Client: The site on my target, a DUF3892 domain-containing protein from Sphingobacteriaceae, features a loop proline just past a helix. How do replacements in my nanobody fare there?

The target: MASYQVFCITKPNANSSHEHITHIGYHDDRTKVIIPVKAAIRRIDANPSEFYVQVEKEKVFVTVVRIDDRDPYIKTIPDSTKRDNLLSLEQC

The starting nanobody: DVQLVESGGGLVQPGGSLRLSCAASESNFSTYIMAWYRQGPGEQRELVAVIGPTGGAAYADSVKGRFTISRDNAKNMVYLLMSNLRPEDTAVYYCNRATSSPWGQGTQVTVSS

This is the structural model for those sequences.
């Protein structure tokens, strides 16, 4: 089941793609917590509902993309909007 | 993405059960987060269930308690056991990586009296 809503991300600049996300931020009982993407990946692998992005009235899980010979990175599970739900979040 | 073949769909009465299968041909299958999706007539495709490499699973609220996702990493298989089926579960069901890749043909599930 979904645990934490992601409110913000860290990336080098506004035009950076998903593979350049370095951190995510969420609230744990009103406390803002920022973690490295590698830590987020370990948690998502263990629990695929660990993180989500709120898109209108729906919760969309954050998942891990693995492509041969590249570091894994995070993205929201595909939905019909075709918009990038993670990349549109504010900077941490 | 490469070769995902869904099977096990069919016509079933309300309250019935079906088990869907997804055969994958990727050598790195055991590392991927896998998911089942569905698309009903005139509807957008929606997530049904997701399963991590080590078996942790999560479900859409509409199917919690009725559906079970599982995987067999040795056979490169993902399953969806559907119980207590309802007419609203009528859809084409798709297996895919939980990120994005080409969709297979899916398997039709029809729940009707």
């Amino acid at each position: 089941m979904a645990s934490y809503q992601v409110f913000c991300i860290t990336k080098p600049n506004a035009n950076s793609s998903h593979e350049h996300i370095t951190h995510i931020g969420y609230h744990d009982d009103r406390t803002k917590v920022i973690i490295p993407v590698k830590a987020a990946i370990r948690r998502i692998d263990a629990n695929p509902s660990e993180f989500y992005v709120q898109v209108e009235k729906e919760k969309v899980f954050v998942t891990v993309v693995r492509i041969d010979d590249r570091d894994p990175y995070i993205k929201t599970i595909p939905d019909s909007t075709k918009r990038d739900n993670l990349l549109s979040l504010e900077q941490c | 993405d490469v070769q995902l073949v869904e099977s096990g769909g069919g016509l079933v009465q309300p309250g019935g059960s079906l088990r869907l299968s997804c055969a994958a041909s990727e050598s790195n299958f055991s590392t991927y987060i896998m998911a089942w999706y569905r698309q009903g007539p005139g509807e957008q495709r929606e997530l049904v269930a997701v399963i991590g490499p080590t078996g942790g699973a999560a479900y859409a609220d509409s199917v919690k308690g009725r559906f079970t996702i599982s995987r067999d990493n040795a056979k490169n298989m993902v399953y969806l056991l559907m119980s207590n089926l309802r007419p609203e579960d009528t859809a084409v069901y798709y297996c895919n990586r939980a990120t994005s890749s080409p969709w297979g043909q899916g398997t039709q599930v029809t729940v009707s009296s």

Consultant: All structures and binding effects here are computed and would need experiments to confirm them. Numbering is sequential along each chain, with no antibody scheme. The nanobody's CDR2 lies against that proline, the target's Pro48, and nearby Asp45 and Phe61. CDR1 meets target Val64 and Arg66, while CDR3 and the framework cover the region around target Ile77. Each variant is built on, and compared with, the best design so far, the template.

Client: Is the V50F, A98I, T99S variant predicted to improve on the template?

Consultant: No, it is a large step backward, with no reliable pose. Binder Val50 rests on target Pro48 and Phe61, Ala98 on Thr63 and Ile77, and Thr99 on Val65. Enlarging the first two may crowd the interface.

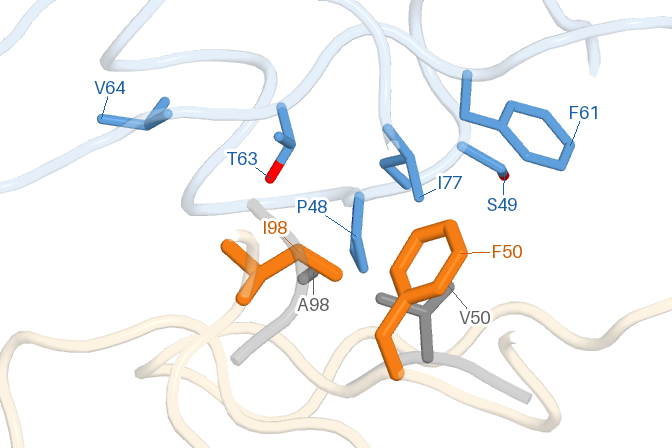
V50F and A98I near target Pro48, Phe61, Thr63 and Ile77, with old side chains gray, new ones orange and target residues blue. Only one of the repeated predictions is pictured each time, with dashes for its possible hydrogen bonds; the text counts only contacts that most of the models share.

Client: Are I33P, P53L and A98V likely to strengthen binding?

Consultant: No, they probably weaken it greatly, and no convincing complex emerges. The template's Ile33 touches target Val64, and its Pro53 touches Asp45. A new proline could distort CDR1, but the three effects cannot be separated.

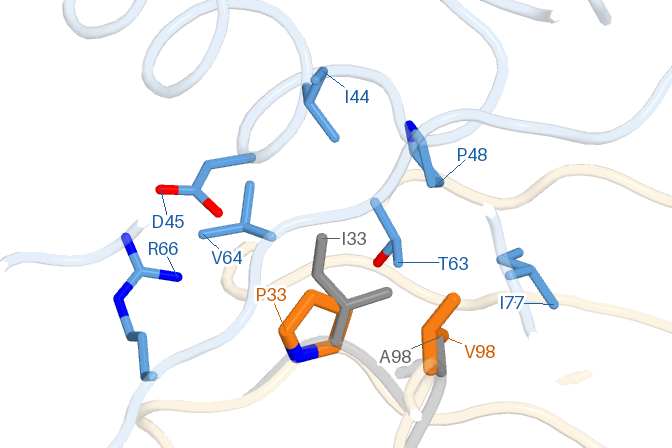
A98V and I33P overlaid on the template's pose, near target Thr63, Val64 and Ile77.

Client: Would P53S, G56Y and A58E leave binding unaffected?

Consultant: No, predicted binding drops sharply and the pose becomes uncertain. In CDR2, Gly56 grazes target Ala46 and Pro48, while Ala58 sits against Ser49 and Phe61. Glutamate may be costly to bury there.

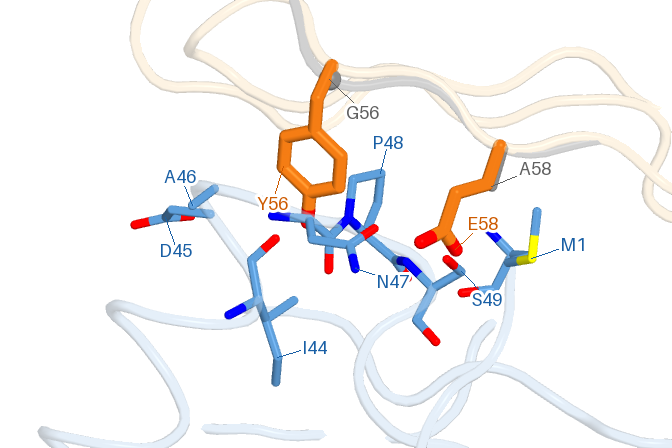
A58E and G56Y overlaid on the template's pose, near target Ala46, Pro48 and Ser49.

Client: Do I33Y, I51N and P53H hold the target more firmly?

Consultant: No, far less firmly in the prediction, with no dependable pose. Tyrosine may be too big for Ile33's place against target Val64. Binder Ile51 only brushes target Pro48, so asparagine there might instead unsettle CDR2 itself.

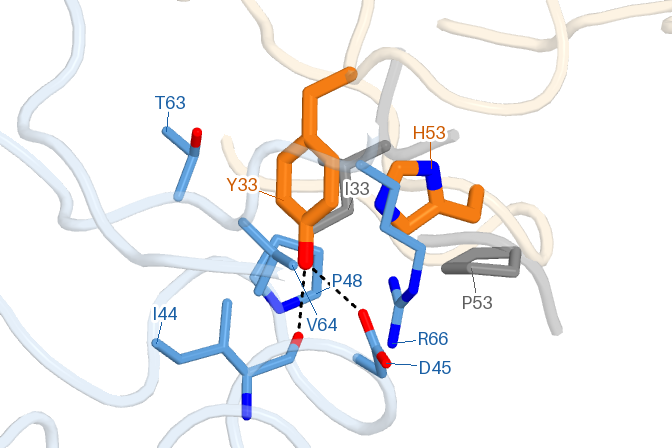
I33Y and P53H near target Asp45 and Val64.

Client: Is Y32E, V50G, G56N an improvement?

Consultant: No, it is a major predicted setback, without a trustworthy pose. Glutamate might seem to suit target Arg66, but it replaces a ring lying against that arginine, while glycine removes the side chain touching target Pro48 and Phe61.

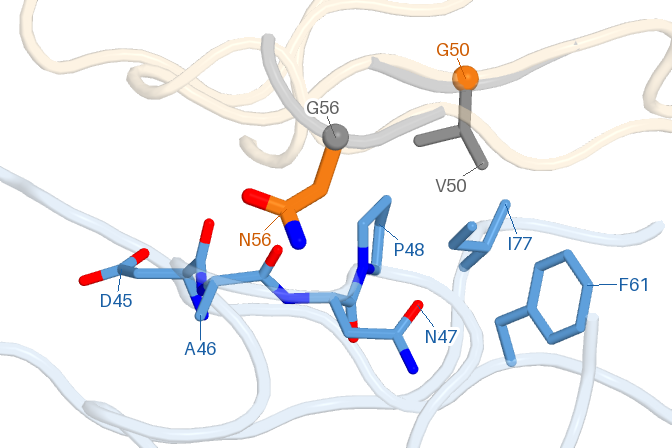
G56N and V50G overlaid on the template's pose, near target Asn47, Pro48 and Phe61.

Client: Should T31K, G56F and T99Q strengthen binding?

Consultant: Yes, the predicted gain is large, and this becomes the template. Binder Phe56 covers target Asn47 and Pro48, which glycine left largely bare. Gln99 keeps threonine's contact with target Val65 and, being longer, reaches Arg66's backbone with a hydrogen bond. Lys31 retains threonine's backbone bond to Arg66. Both new contacts plausibly help, though neither is isolated.

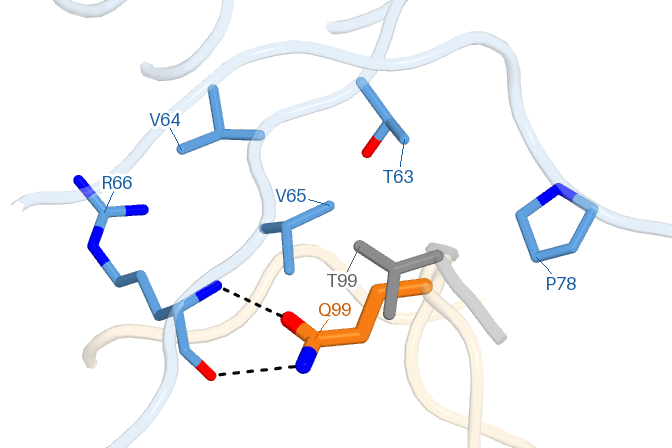
T99Q near target Val65 and Arg66.

Client: Is it true that P53L alone makes no difference?

Consultant: No, predicted binding rises, and Leu53 joins the template. It lies against target Asp45 as proline did, and adds a hydrogen bond between their backbones. Proline lacks an amide hydrogen, so replacing it may be what permits that bond.

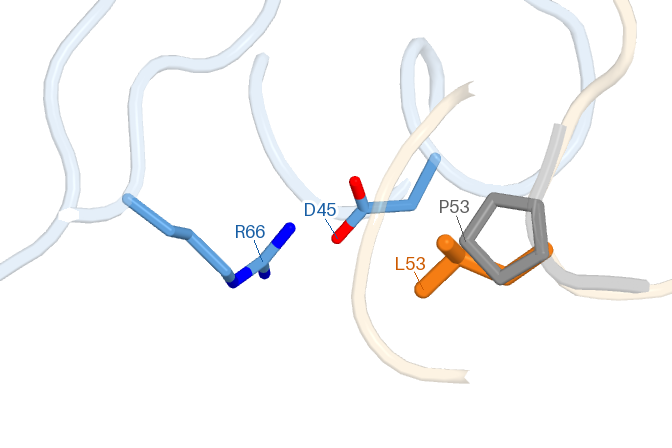
P53L near target Asp45 and Arg66.

Client: Is the target bound more firmly with K31T, G52D and R97Y?

Consultant: No, the modelled hold is much weaker and the pose unresolved. Binder Gly52 skims target Asp45 and Pro48, so aspartate could bring both crowding and repulsion. Arg97 in CDR3 hardly meets target Arg66, and Thr31 restores the starting residue.

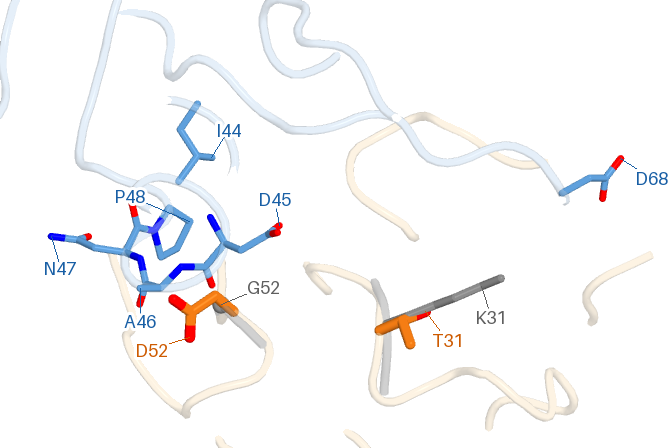
K31T and G52D overlaid on the template's pose, near target Asp45, Pro48 and Asp68.

Client: Does V50H, F56N, Q99F improve on the template?

Consultant: No, it is predicted to fall far behind, with no credible pose. It gives up Phe56's ring against target Met1, Asn47 and Pro48, and Gln99's hydrogen-bonding side chain, while putting a polar ring beside target Phe61.

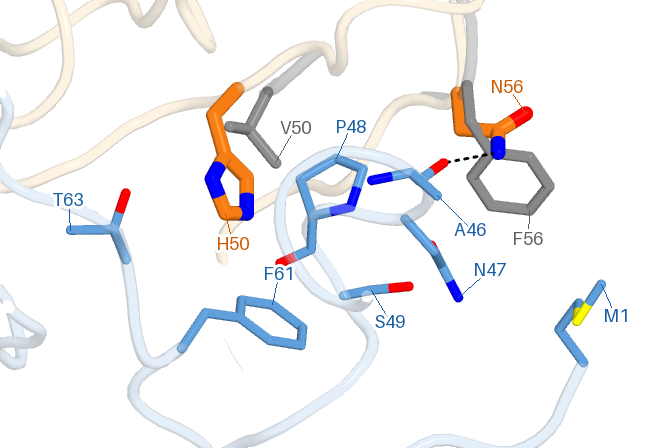
F56N and V50H near target Asn47, Pro48 and Phe61.

Client: Are K31R, Y32W and F56H likely to tighten binding?

Consultant: No, they probably weaken it. Binder Arg31 keeps the backbone bond to target Arg66 but brings a like charge close. Trp32 loses tyrosine's steady contact with that arginine, and His56 only grazes the loop phenylalanine covered. Framework Tyr37 gains contact with target Ile77, apparently too little to compensate.

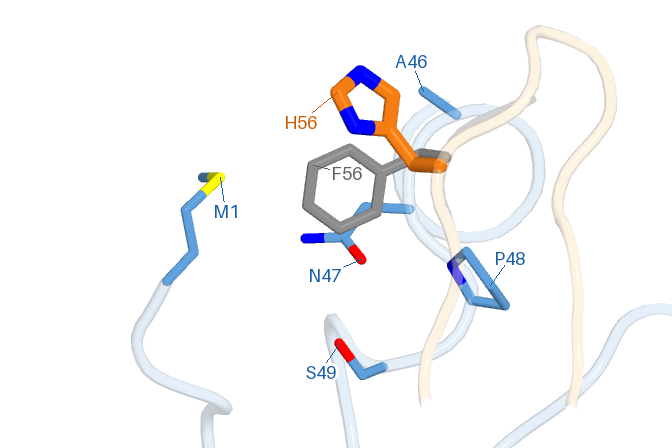
F56H near target Ala46, Asn47 and Pro48.

Client: Would V50A leave binding unchanged?

Consultant: No, computed binding falls steeply. Alanine still touches target Pro48 but no longer reaches Phe61. Binder Phe56 and Ala58 gain contacts around Pro48, while Ala98 loses its backbone bond to target Thr63 and its contact with Ile77, suggesting the nanobody shifts.

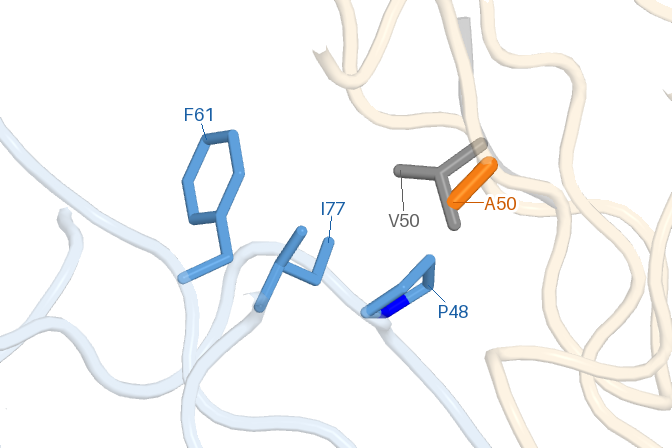
V50A near target Pro48, Phe61 and Ile77.

Client: Does L53Y give a firmer hold?

Consultant: No, a far looser one is predicted, with no settled pose. Tyrosine could in principle make leucine's backbone bond to target Asp45, so its large, rigid ring probably fits poorly against the helix.

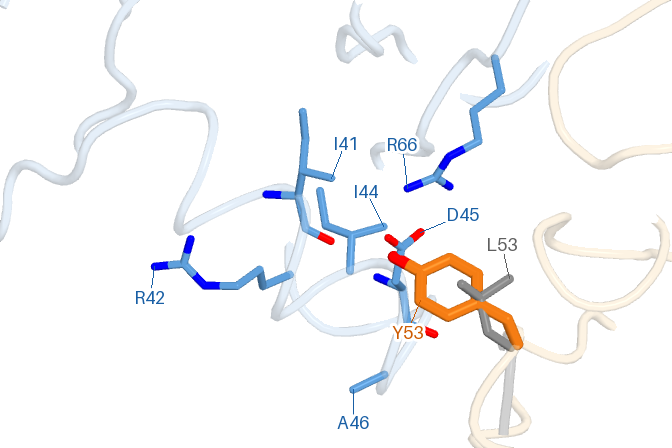
L53Y overlaid on the template's pose, near target Arg42, Ile44 and Asp45.

Client: Is K31V, I51N, F56Y a step forward?

Consultant: No, it is a long step back in the prediction, and the pose is unreliable. Tyr56 would keep a ring for target Asn47 and Pro48, and binder residue 31 bonds through its backbone, so the contacts offer no clear explanation.

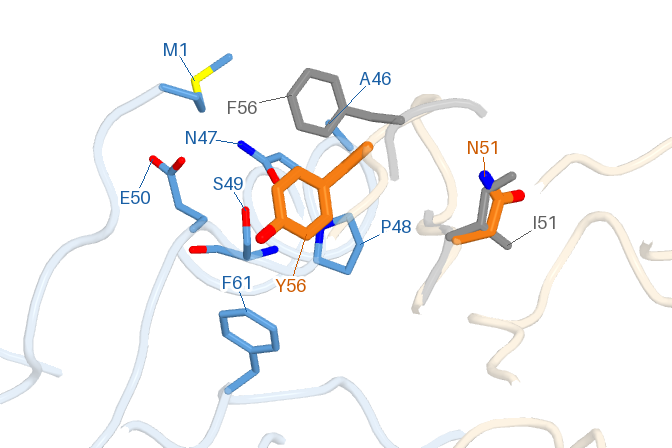
F56Y and I51N overlaid on the template's pose, near target Met1, Asn47 and Pro48.

Client: Might K31E, I51V and F56L strengthen binding?

Consultant: No, they probably weaken it severely, leaving no clear pose. Leucine lacks Phe56's flat face for target Pro48, though the charge reversal in CDR1 or the shortening of Ile51 could also be responsible.

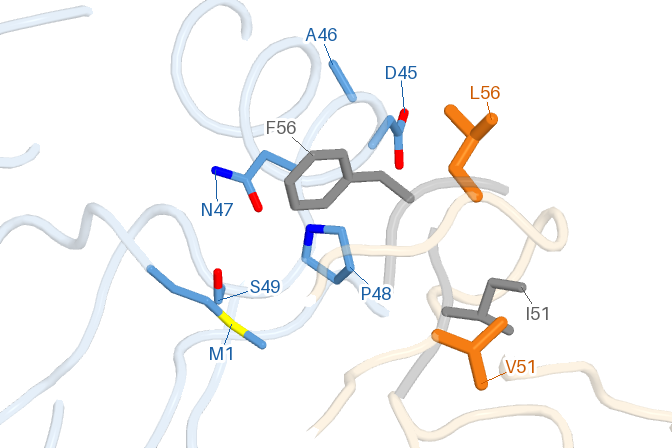
F56L and I51V near target Asn47 and Pro48.

Client: Would Y32H, V50A and S100G leave binding as it is?

Consultant: No, predicted binding rises, making this the template. Binder His32 lies against target Arg66 as tyrosine did, and Gly100, like serine, only brushes target Pro78. Ala50 again loses target Phe61, and Ala98 loses the same contacts as before. However, Ile33 now reaches target Pro48, and Tyr37 rests on Ile77 and Pro78. Since V50A alone is harmful, its companions may let the nanobody settle differently.

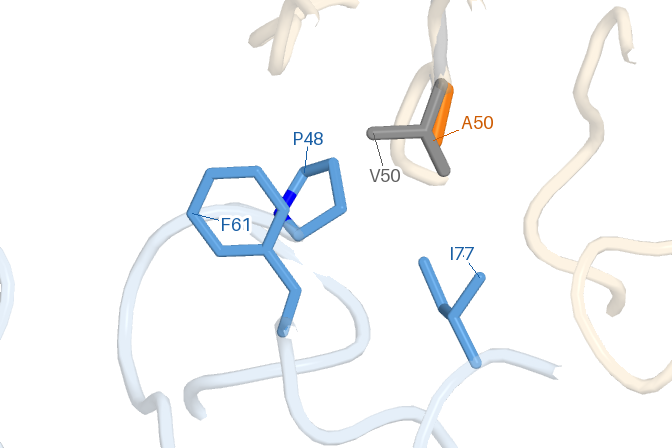
V50A near target Pro48, Phe61 and Ile77.

Client: Do I51K, G52L and G100L grip the target more firmly?

Consultant: No, much less firmly by prediction, and no pose is convincing. All three template residues make only glancing contact, with target Pro48 or Pro78. The glycines may mark places with no room to spare, and lysine could disturb CDR2's packing.

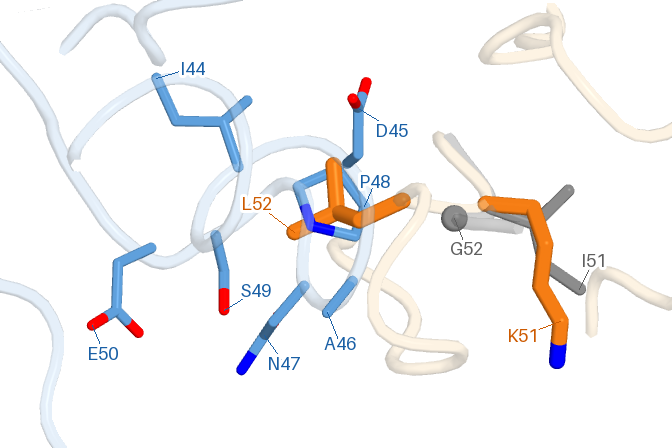
G52L and I51K overlaid on the template's pose, near target Asp45, Ala46 and Pro48.

Client: Is I33P, A98V, Q99D better than the template?

Consultant: No, it is predicted to be far worse, with the pose in doubt. Binder Ile33 now spans target Ile44, Asp45, Pro48 and Val64, which proline is unlikely to match. Aspartate is shorter than Gln99 and cannot donate its side-chain hydrogen bond.

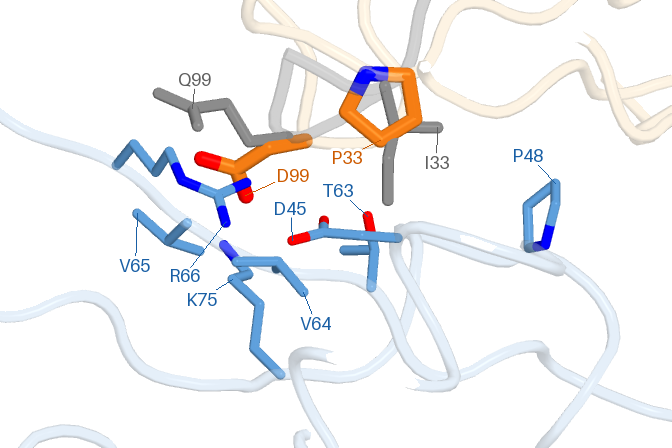
Q99D and I33P near target Pro48, Val64, Val65 and Arg66.

Client: Are K31L, L53F and Y59W likely to help binding?

Consultant: No, they probably hurt it badly, and no dependable complex appears. Phe53 puts another large ring beside target Asp45, echoing L53Y. Still, losing Lys31 or enlarging binder Tyr59, which skims target Phe61, may contribute.

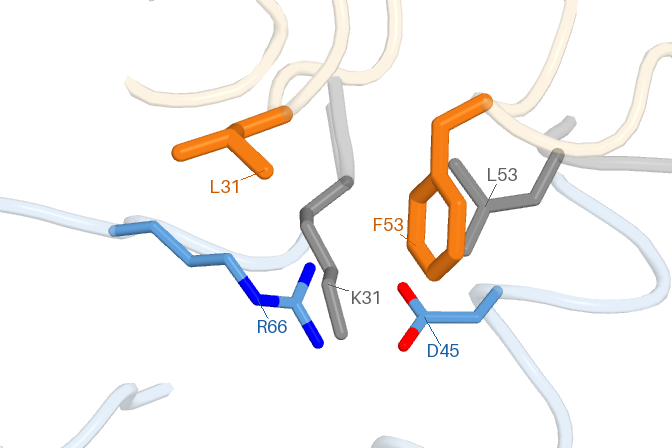
L53F and K31L near target Asp45 and Arg66.

Client: Is binding unaffected by A50Y, Y59L and Q99L?

Consultant: No, it is expected to drop heavily, with no reliable pose. Tyrosine may overfill Ala50's space against target Pro48, and leucine cannot reproduce glutamine's bond to target Arg66's backbone.

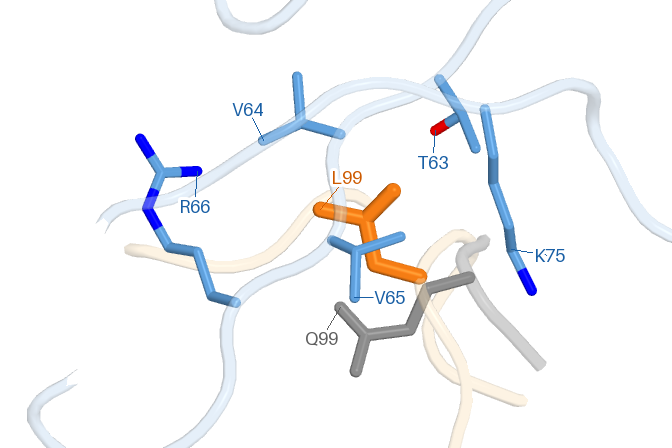
Q99L overlaid on the template's pose, near target Val65, Arg66 and Lys75.

Client: Which design comes out best overall?

Consultant: The one carrying T31K, Y32H, V50A, P53L, G56F, T99Q and S100G. It is predicted to bind far better than the start, with a confidently modelled interface.

Its sequence: DVQLVESGGGLVQPGGSLRLSCAASESNFSKHIMAWYRQGPGEQRELVAAIGLTGFAAYADSVKGRFTISRDNAKNMVYLLMSNLRPEDTAVYYCNRAQGSPWGQGTQVTVSS

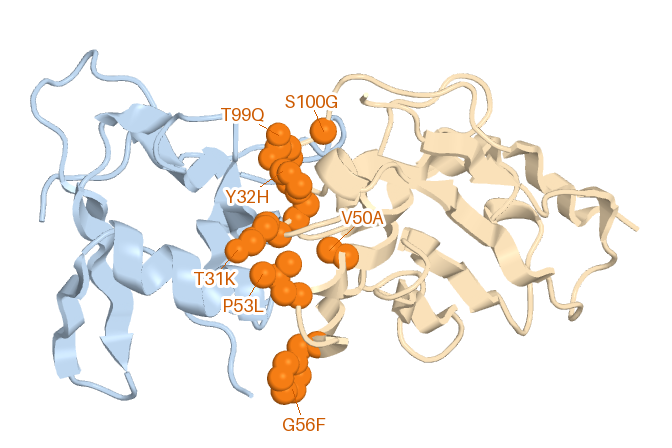
The whole final complex, with the target pale blue, the binder pale orange and side chains that differ from the start as orange spheres.

Client: What does this target want from a binder?

Consultant: The predictions favor nonpolar cover for the target's Ile44 to Ser49 stretch: Ile33, small residues at binder positions 50 and 58, and a phenylalanine at 56. Leucine at 53, with its backbone bond to target Asp45, is the only gain shown by a single replacement.

Around target Arg66, they favor Lys31's backbone bond, a histidine or tyrosine ring at binder position 32, and Gln99, which also touches target Val65 and bonds to Lys75 through its backbone. The framework matters too: binder Tyr37 and Leu47 cover target Ile77, and Arg45 and Leu47 make backbone bonds to target Ser80 and Asp79.

The predictions argue against tyrosine at binder position 53, and against trimming Val50 without the accompanying replacements. Large rings at 50, proline at 33, bulk at 52 or 98, and replacing Ile51, Phe56 or Gln99 also look unfavorable, though that evidence comes only from combined replacements.